# Varying a minibinder against a T5 Orf172 domain protein

The starting design is a 91-residue minibinder that rests its second and third helices against the target, a bacteriophage T5 Orf172 DNA-binding domain-containing protein from unclassified Caudoviricetes. All structures and binding effects described here are computed, not measured.

Target sequence: MKVTDLQSFVASATEKHKTRYDYSKTVYVRSHSKVVITCPYHGDFRQEPHSHLRGDGCPDCSRTGFSPARSGYVYFMTSECFTMIKIGITHDPKTRTNAVRNVTPFGTSNLSCFFHESGEVILHLDNVLKSELPSANLQGFNGCTEWFILKPGSYKRLKSICASLGLREYTRFKDMPRYTKI

Starting design: MSEEIRREARRLARKHLGDLARELRDPKRRKRLRLILRHGDRLAAEPDSSAADRRDYVEFAVEFDIVDERHLEVLNDYLDDVAEYARRLRA

Predicted complex (target, then binder):
Amino acid sequence: MKVTDLQSFVASATEKHKTRYDYSKTVYVRSHSKVVITCPYHGDFRQEPHSHLRGDGCPDCSRTGFSPARSGYVYFMTSECFTMIKIGITHDPKTRTNAVRNVTPFGTSNLSCFFHESGEVILHLDNVLKSELPSANLQGFNGCTEWFILKPGSYKRLKSICASLGLREYTRFKDMPRYTKI
Amino acid sequence: MSEEIRREARRLARKHLGDLARELRDPKRRKRLRLILRHGDRLAAEPDSSAADRRDYVEFAVEFDIVDERHLEVLNDYLDDVAEYARRLRA
Repeated sequence: MKVTDLQSFVASATEKHKTRYDYSKTVYVRSHSKVVITCPYHGDFRQEPHSHLRGDGCPDCSRTGFSPARSGYVYFMTSECFTMIKIGITHDPKTRTNAVRNVTPFGTSNLSCFFHESGEVILHLDNVLKSELPSANLQGFNGCTEWFILKPGSYKRLKSICASLGLREYTRFKDMPRYTKI
Repeated sequence: MSEEIRREARRLARKHLGDLARELRDPKRRKRLRLILRHGDRLAAEPDSSAADRRDYVEFAVEFDIVDERHLEVLNDYLDDVAEYARRLRA
């Protein structure tokens, strides 16, 4: 389909991105003139139509490596002395937790992963869970800002929140859904 | 934490935790239990150690599925004895 105006751009963008983005602020001029597109989670961003139709999306979603249009996981890791917890989201818990372990300057242990078919639920939950605990105020490594101080009962409370939103708990990678689709 | 307290903690662990150690056949759980006890010993040996703080810390072992709730009492008893020894050593 040739894109020549706003209506044809939105039709093509919707085919590519489905319902991920809001185009109500979009003013289309040409394929190389940036337009405003709204991510429901990160707000407005500017992007060239041809890049967007190629598959590029919200830069903040891309930077985090998590797409709310796909099923996903909340994962938890603890420091070996159980004084801190990392809260993260991912589409691939095994790969992600290995990457976190490789860059973290202290010993870590994996805890449960919680699955939901809607990545939008995972994104919402990420914010909710991270507001439950004070930051560990770590510095100097990738992901250090997503470590939080554990107090007794904190992990049980985090799990309860996940369960209340319908997430399924998995304690072993081999039991997790291997195929996710949106 | 002094070497005297470390030596006594090892003796108390054999006294209180023998059955628990035998119940944990999974090497991963055993390694995690050792890490829990190492930090727990340091907590128990502090001059202002409280039973509430020790109980809170032991509950992490259950919360993270290292041991079962039925093991809380023996772990608390163990750390209480470590704390009491450390207190008496300072007196």

Helix 2 lies along the target loop bearing E80, C81 and F82. Helix 3 covers the target's L150 to P152 and reaches the start of a target helix at S154. The binder's I36, F60, F64 and I66 gather around the ring of target F82.

## E to K at position 63

The binder's E63 hydrogen-bonds to the target backbone from G153 through K156. All told, the lysine variant is predicted to bind more weakly, and the starting design remains the working design.

No reliable pose emerges. The first turn of a helix exposes backbone NH groups, which probably welcome a carboxylate and offer little to lysine.

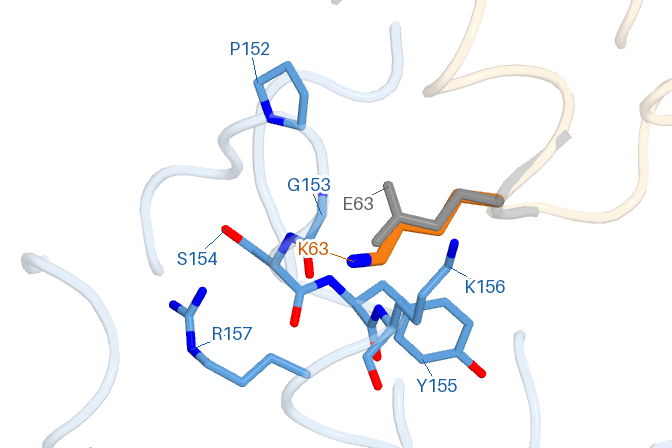
E to K at position 63, overlaid on the earlier pose beside target P152 to R157, with the old side chain gray, the new one orange and target residues blue. The close-ups each come from a single predicted structure, whose polar contacts are dashed; the description keeps to bonds found in a majority of the models.

## R to D at position 32

The binder's R32, on helix 2, hydrogen-bonds to the backbone of target N110. With aspartate in its place, predicted affinity rises sharply, and this becomes the working design.

D32 gives up that bond and lies against target F82. This swap hardly explains so large a gain, though removing a positive charge from an arginine-rich helix may help.

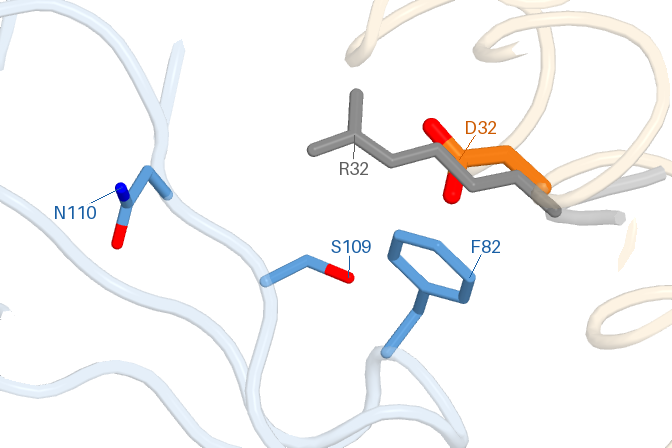
R to D at position 32, with target F82, S109 and N110.

## F to L at position 60

The binder's F60, on helix 3, touches target F82, L150, K151 and P152. The leucine variant is expected to associate more readily than the working design, and the change is kept.

L60 still covers target L150 to P152. Binder H39, E59 and F64 gain contacts with target T83, P152 and T78, respectively, while binder E63 loses its hold on target S154 and Y155. A smaller hydrophobic side chain may let the helices settle more comfortably.

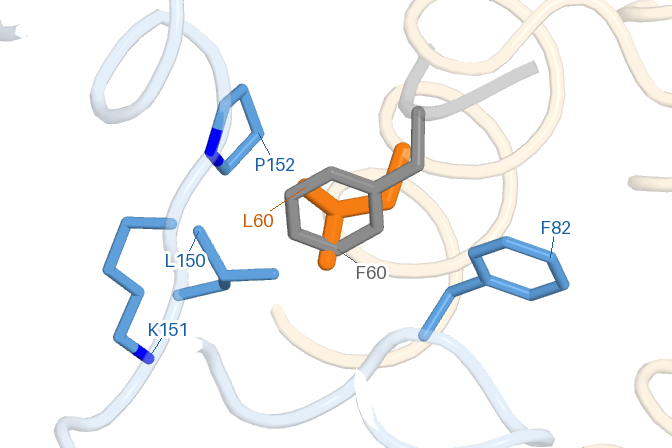
F to L at position 60, with target F82 and L150 to P152.

## S to R at position 2, D to L at 32, L to R at 60, F to N at 64

In the binder, S2 has no lasting target contact, D32 touches target F82, and L60 covers target L150 to P152. Binder F64 sits among target T78, F82, L111, L150 and Y155. Overall, the variant binds far more weakly in the prediction and is set aside.

It cannot be placed with confidence. Polar side chains at 60 and 64 probably suit the hydrophobic surface poorly, but no single change can be blamed.

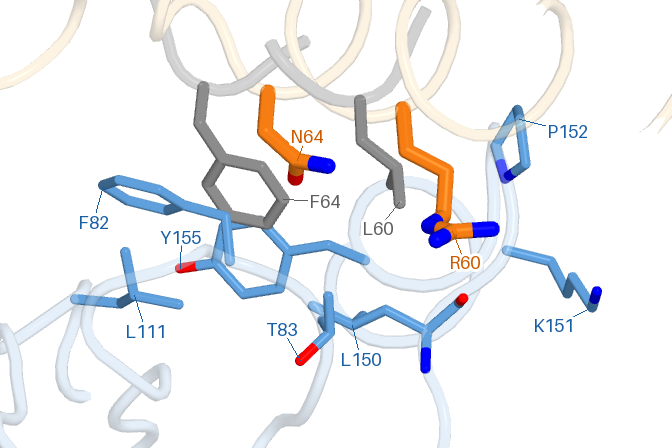
F to N at position 64 and L to R at 60, overlaid on the earlier pose near target F82, L111, L150 and Y155.

## E to R at position 3

The binder's E3, on helix 1, makes no persistent contact with the target. When its charge is reversed, computed affinity holds about steady, and the working design keeps glutamate.

R3 finds no target partner either, which likely explains the indifference.

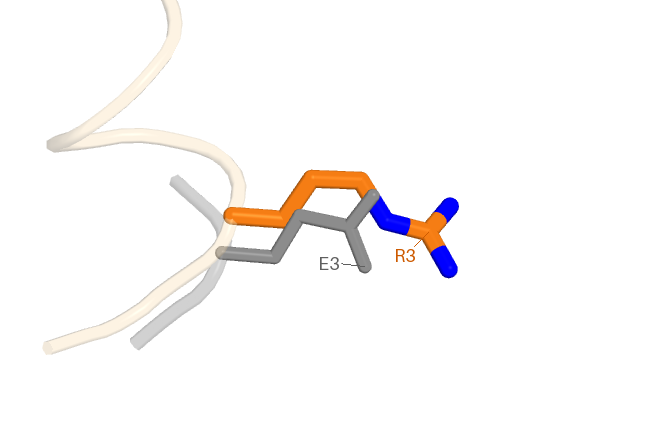
E to R at position 3, with no target residue close enough to draw.

## E to M at position 63, F to K at 64

Binder E63 now bonds to the backbone of target G153, while binder F64 occupies the hydrophobic patch around target L111. The variant is predicted to associate much less readily and is dropped.

Its position on the target is uncertain. Losing a hydrogen-bond acceptor and pushing a charge into a greasy patch could each be costly.

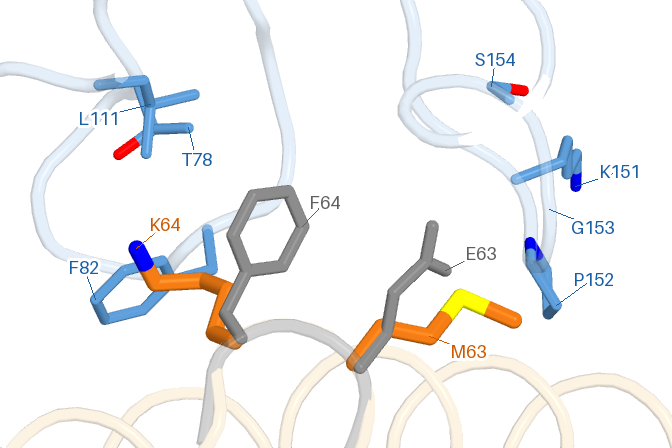
F to K at position 64 and E to M at 63, overlaid on the earlier pose near target F82, L111 and G153.

## D to K at position 56, L to N at 60, E to L at 63, F to P at 64

Along helix 3, D56 and L60 both touch target P152, E63 bonds to target G153, and F64 fills the hydrophobic patch. Taken together, these changes give far weaker modelled binding, and none is kept.

The binder shifts. Its K56 loses contact, N60 bonds to the backbone of target C81, L63 covers target L150 to P152, and P64 meets target F82 and L150. Proline may distort the helix, although its effect cannot be separated from the others.

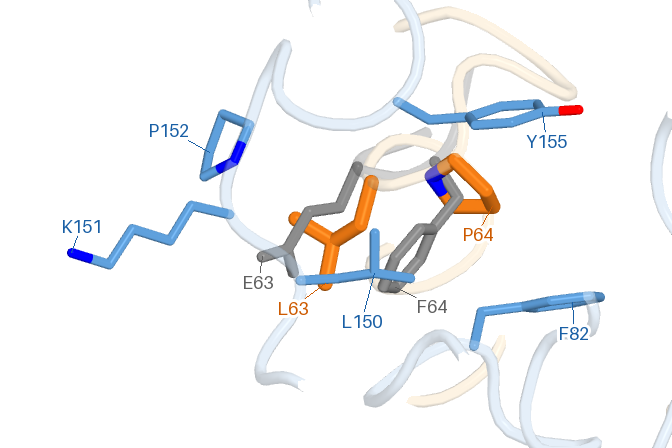
E to L at position 63 and F to P at 64, with the old binder overlaid on the new pose near target F82, L150 to P152 and Y155.

## L to W at position 60

The binder's L60 lies against target L150, K151 and P152. With tryptophan there, predicted affinity falls steeply, so leucine stays.

No dependable pose is found. Since leucine also outperforms phenylalanine, the likely problem is too much bulk.

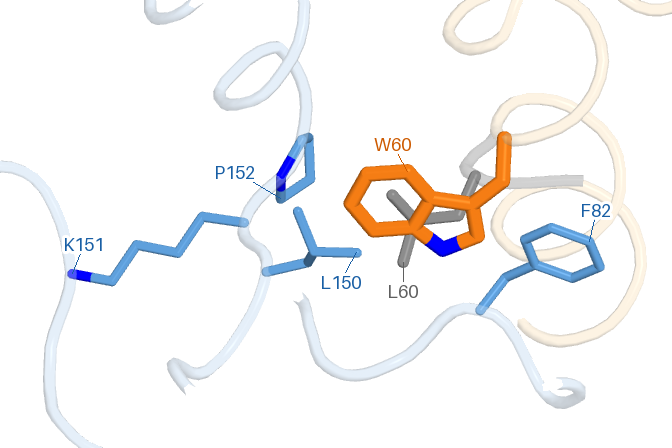
L to W at position 60, with target F82 and L150 to P152.

## Y to K at position 57

The binder's Y57 hydrogen-bonds to the backbone of target C81 and touches target T83. The lysine variant is expected to associate far less readily, and tyrosine is retained.

K57 rests on target C81 and F82 without that bond, and binder D32, L35 and H39 each lose a contact with the same loop. Although other contacts form, tyrosine seems better at holding this loop against the binder.

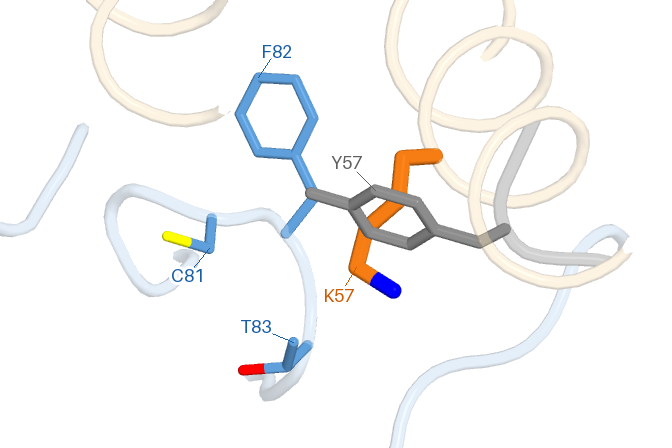
Y to K at position 57, with target C81, F82 and T83.

## P to A at position 27, L to R at 35, I to F at 36, F to L at 64

Binder P27 has no regular target contact, L35 touches target E80, I36 touches target F82, and F64 fills the hydrophobic patch. All told, the variant is predicted to bind more strongly, and all four changes enter the working design.

R35 forms a salt bridge with target E80 and bonds to the backbone of target T108. F36 and L64 keep their predecessors' partners, and A27 stays clear. Binder K28 now bonds to target S109 and N110, while binder Y57 and E59 lose their contacts. The new charge pairing plausibly helps, but the credit belongs to the group.

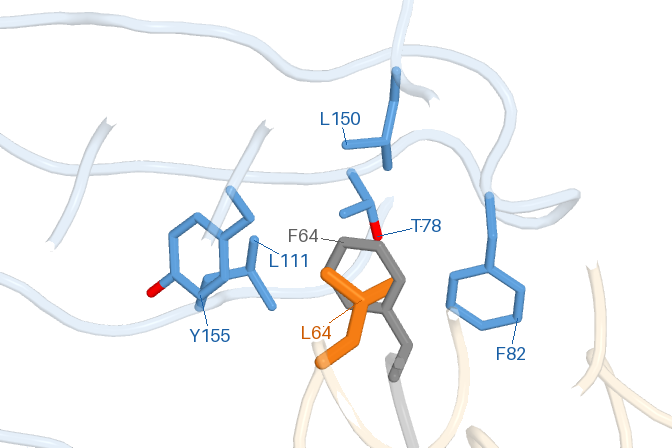
F to L at position 64, with target T78, F82, L111, L150 and Y155.

## A to F at position 21

The binder's A21, on helix 1, lies outside the interface. With phenylalanine there, modelled affinity is essentially unchanged, and the variant is not adopted.

Even the larger ring makes no lasting contact with the target.

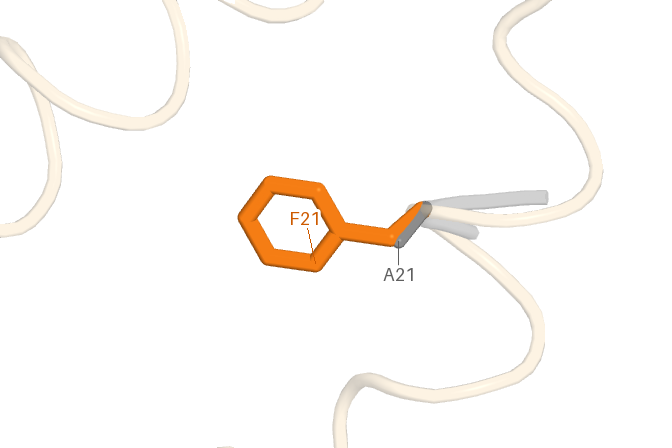
A to F at position 21, with no target residue near enough to show.

## A to F at position 21, L to E at 72

Neither the binder's A21 nor its L72, on helix 4, holds a target contact. This variant is predicted to associate more readily and becomes the working design.

Both new residues stay off the target, yet binder Y57 regains its bond to target C81 and binder E59 returns to target P152. Because F21 alone makes little difference, the gain points to E72, by itself or together with F21. The contacts do not reveal how it acts.

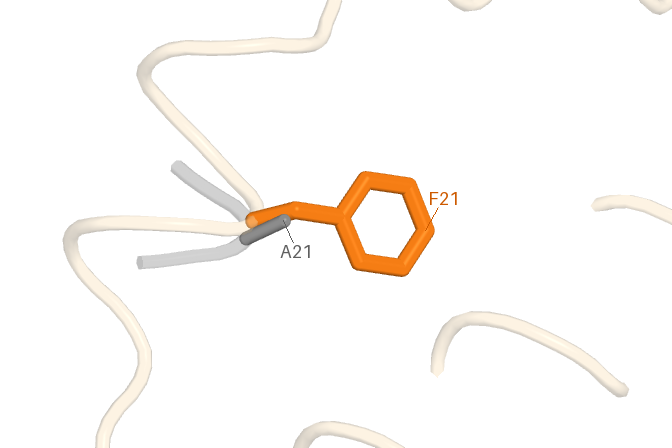
A to F at position 21 in the paired variant, with no target residue within drawing range.

## L to F at position 60

Binder L60 still covers target L150 to P152, and this change restores the starting residue in new surroundings. The result is far weaker computed binding, so leucine remains.

F60 keeps those partners and adds target F82, but binder D56 and E59 leave target P152, and binder Y57 loses its backbone bond. As with tryptophan, the ring probably crowds the interface.

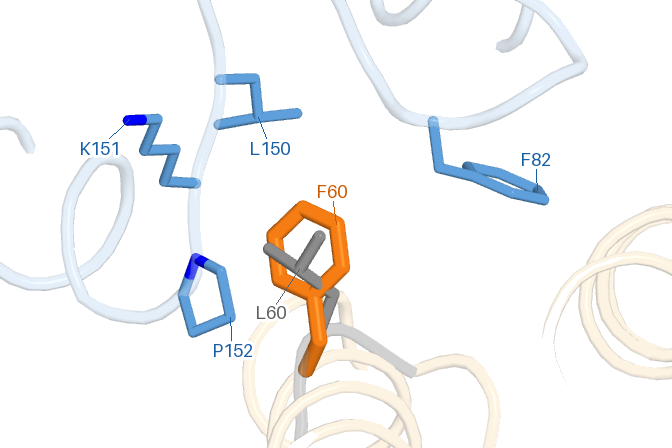
L to F at position 60, with target F82 and L150 to P152.

## H to E at position 39

The binder's H39, on helix 2, rests against target C81. On replacing it with glutamate, predicted affinity falls, and histidine is kept.

E39 still touches target C81, while binder E59 loses target P152. Repulsion from the nearby target E80 is possible, but the contacts give no clear answer.

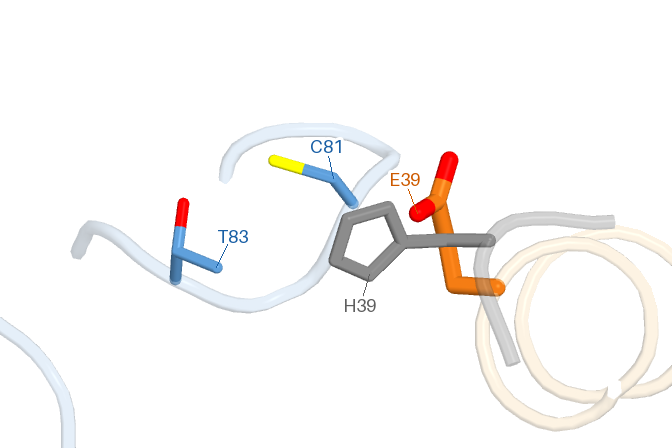
H to E at position 39, with target C81 and T83.

## E to R at position 63

In the working design, E63 again bonds to the target backbone from G153 through K156. The arginine variant is expected to associate much less readily and is not carried forward.

R63 touches target Y155, makes none of those bonds and sits near the like-charged target K159. The binder shifts, and its K28 lets go of target S109 and N110. As with lysine, a positive side chain appears unable to cap the target helix.

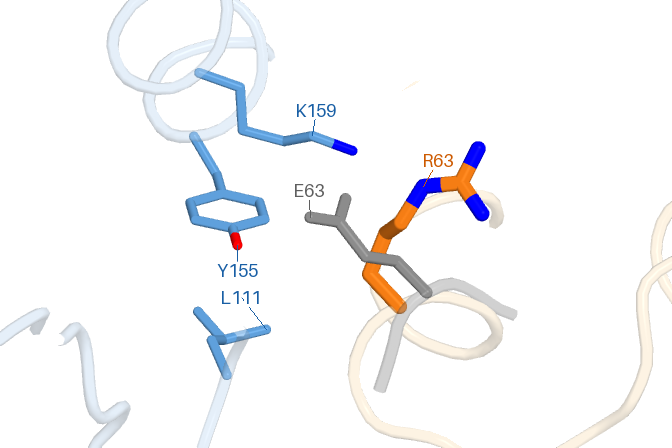
E to R at position 63, with the old binder overlaid on the new pose near target L111, Y155 and K159.

## The final design

The best design is the one made by A to F at position 21 with L to E at 72. It also carries P to A at 27, R to D at 32, L to R at 35, I to F at 36, and F to L at both 60 and 64. It is predicted to bind far more strongly than the starting design, through a confidently modelled interface.

Final sequence: MSEEIRREARRLARKHLGDLFRELRDAKRRKDLRRFLRHGDRLAAEPDSSAADRRDYVELAVELDIVDERHEEVLNDYLDDVAEYARRLRA

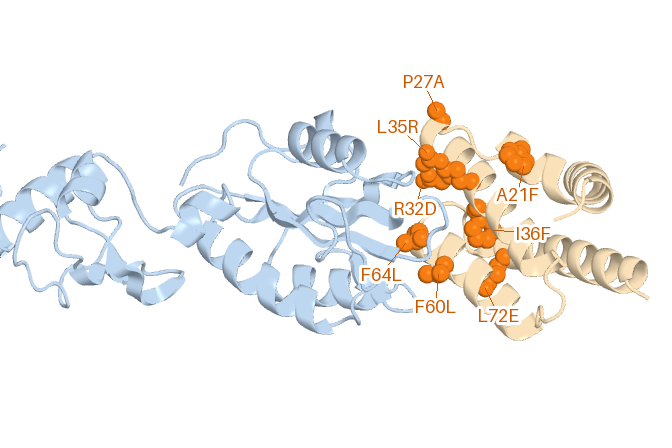
The final complex, with the target pale blue, the binder pale orange and side chains that differ from the start as orange spheres.

## What this target wants from a binder

On binder helix 3, the predictions favor glutamate at 63 to meet the target backbone from G153 to K156, and tyrosine at 57 to bond to the backbone of target C81. They favor leucine at 60 against target L150 to P152, and a hydrophobic residue at 64, where leucine and phenylalanine both fit.

On helix 2, the favored design surrounds target F82 with D32, R35 and F36, helped by I66 from a binder loop. Binder K28 and D32 bond to target S109, R35 pairs with target E80, and H39 rests on target C81. Of these, only positions 32 and 39 are tested singly. Away from the interface, glutamate at 72 is favored, at least alongside F21.

The predictions argue against a positive charge at 63, aromatic bulk at 60, lysine at 57 and glutamate at 39. Polar residues at 60 or 64 and proline at 64 also look unfavorable, though that evidence comes only from combined changes.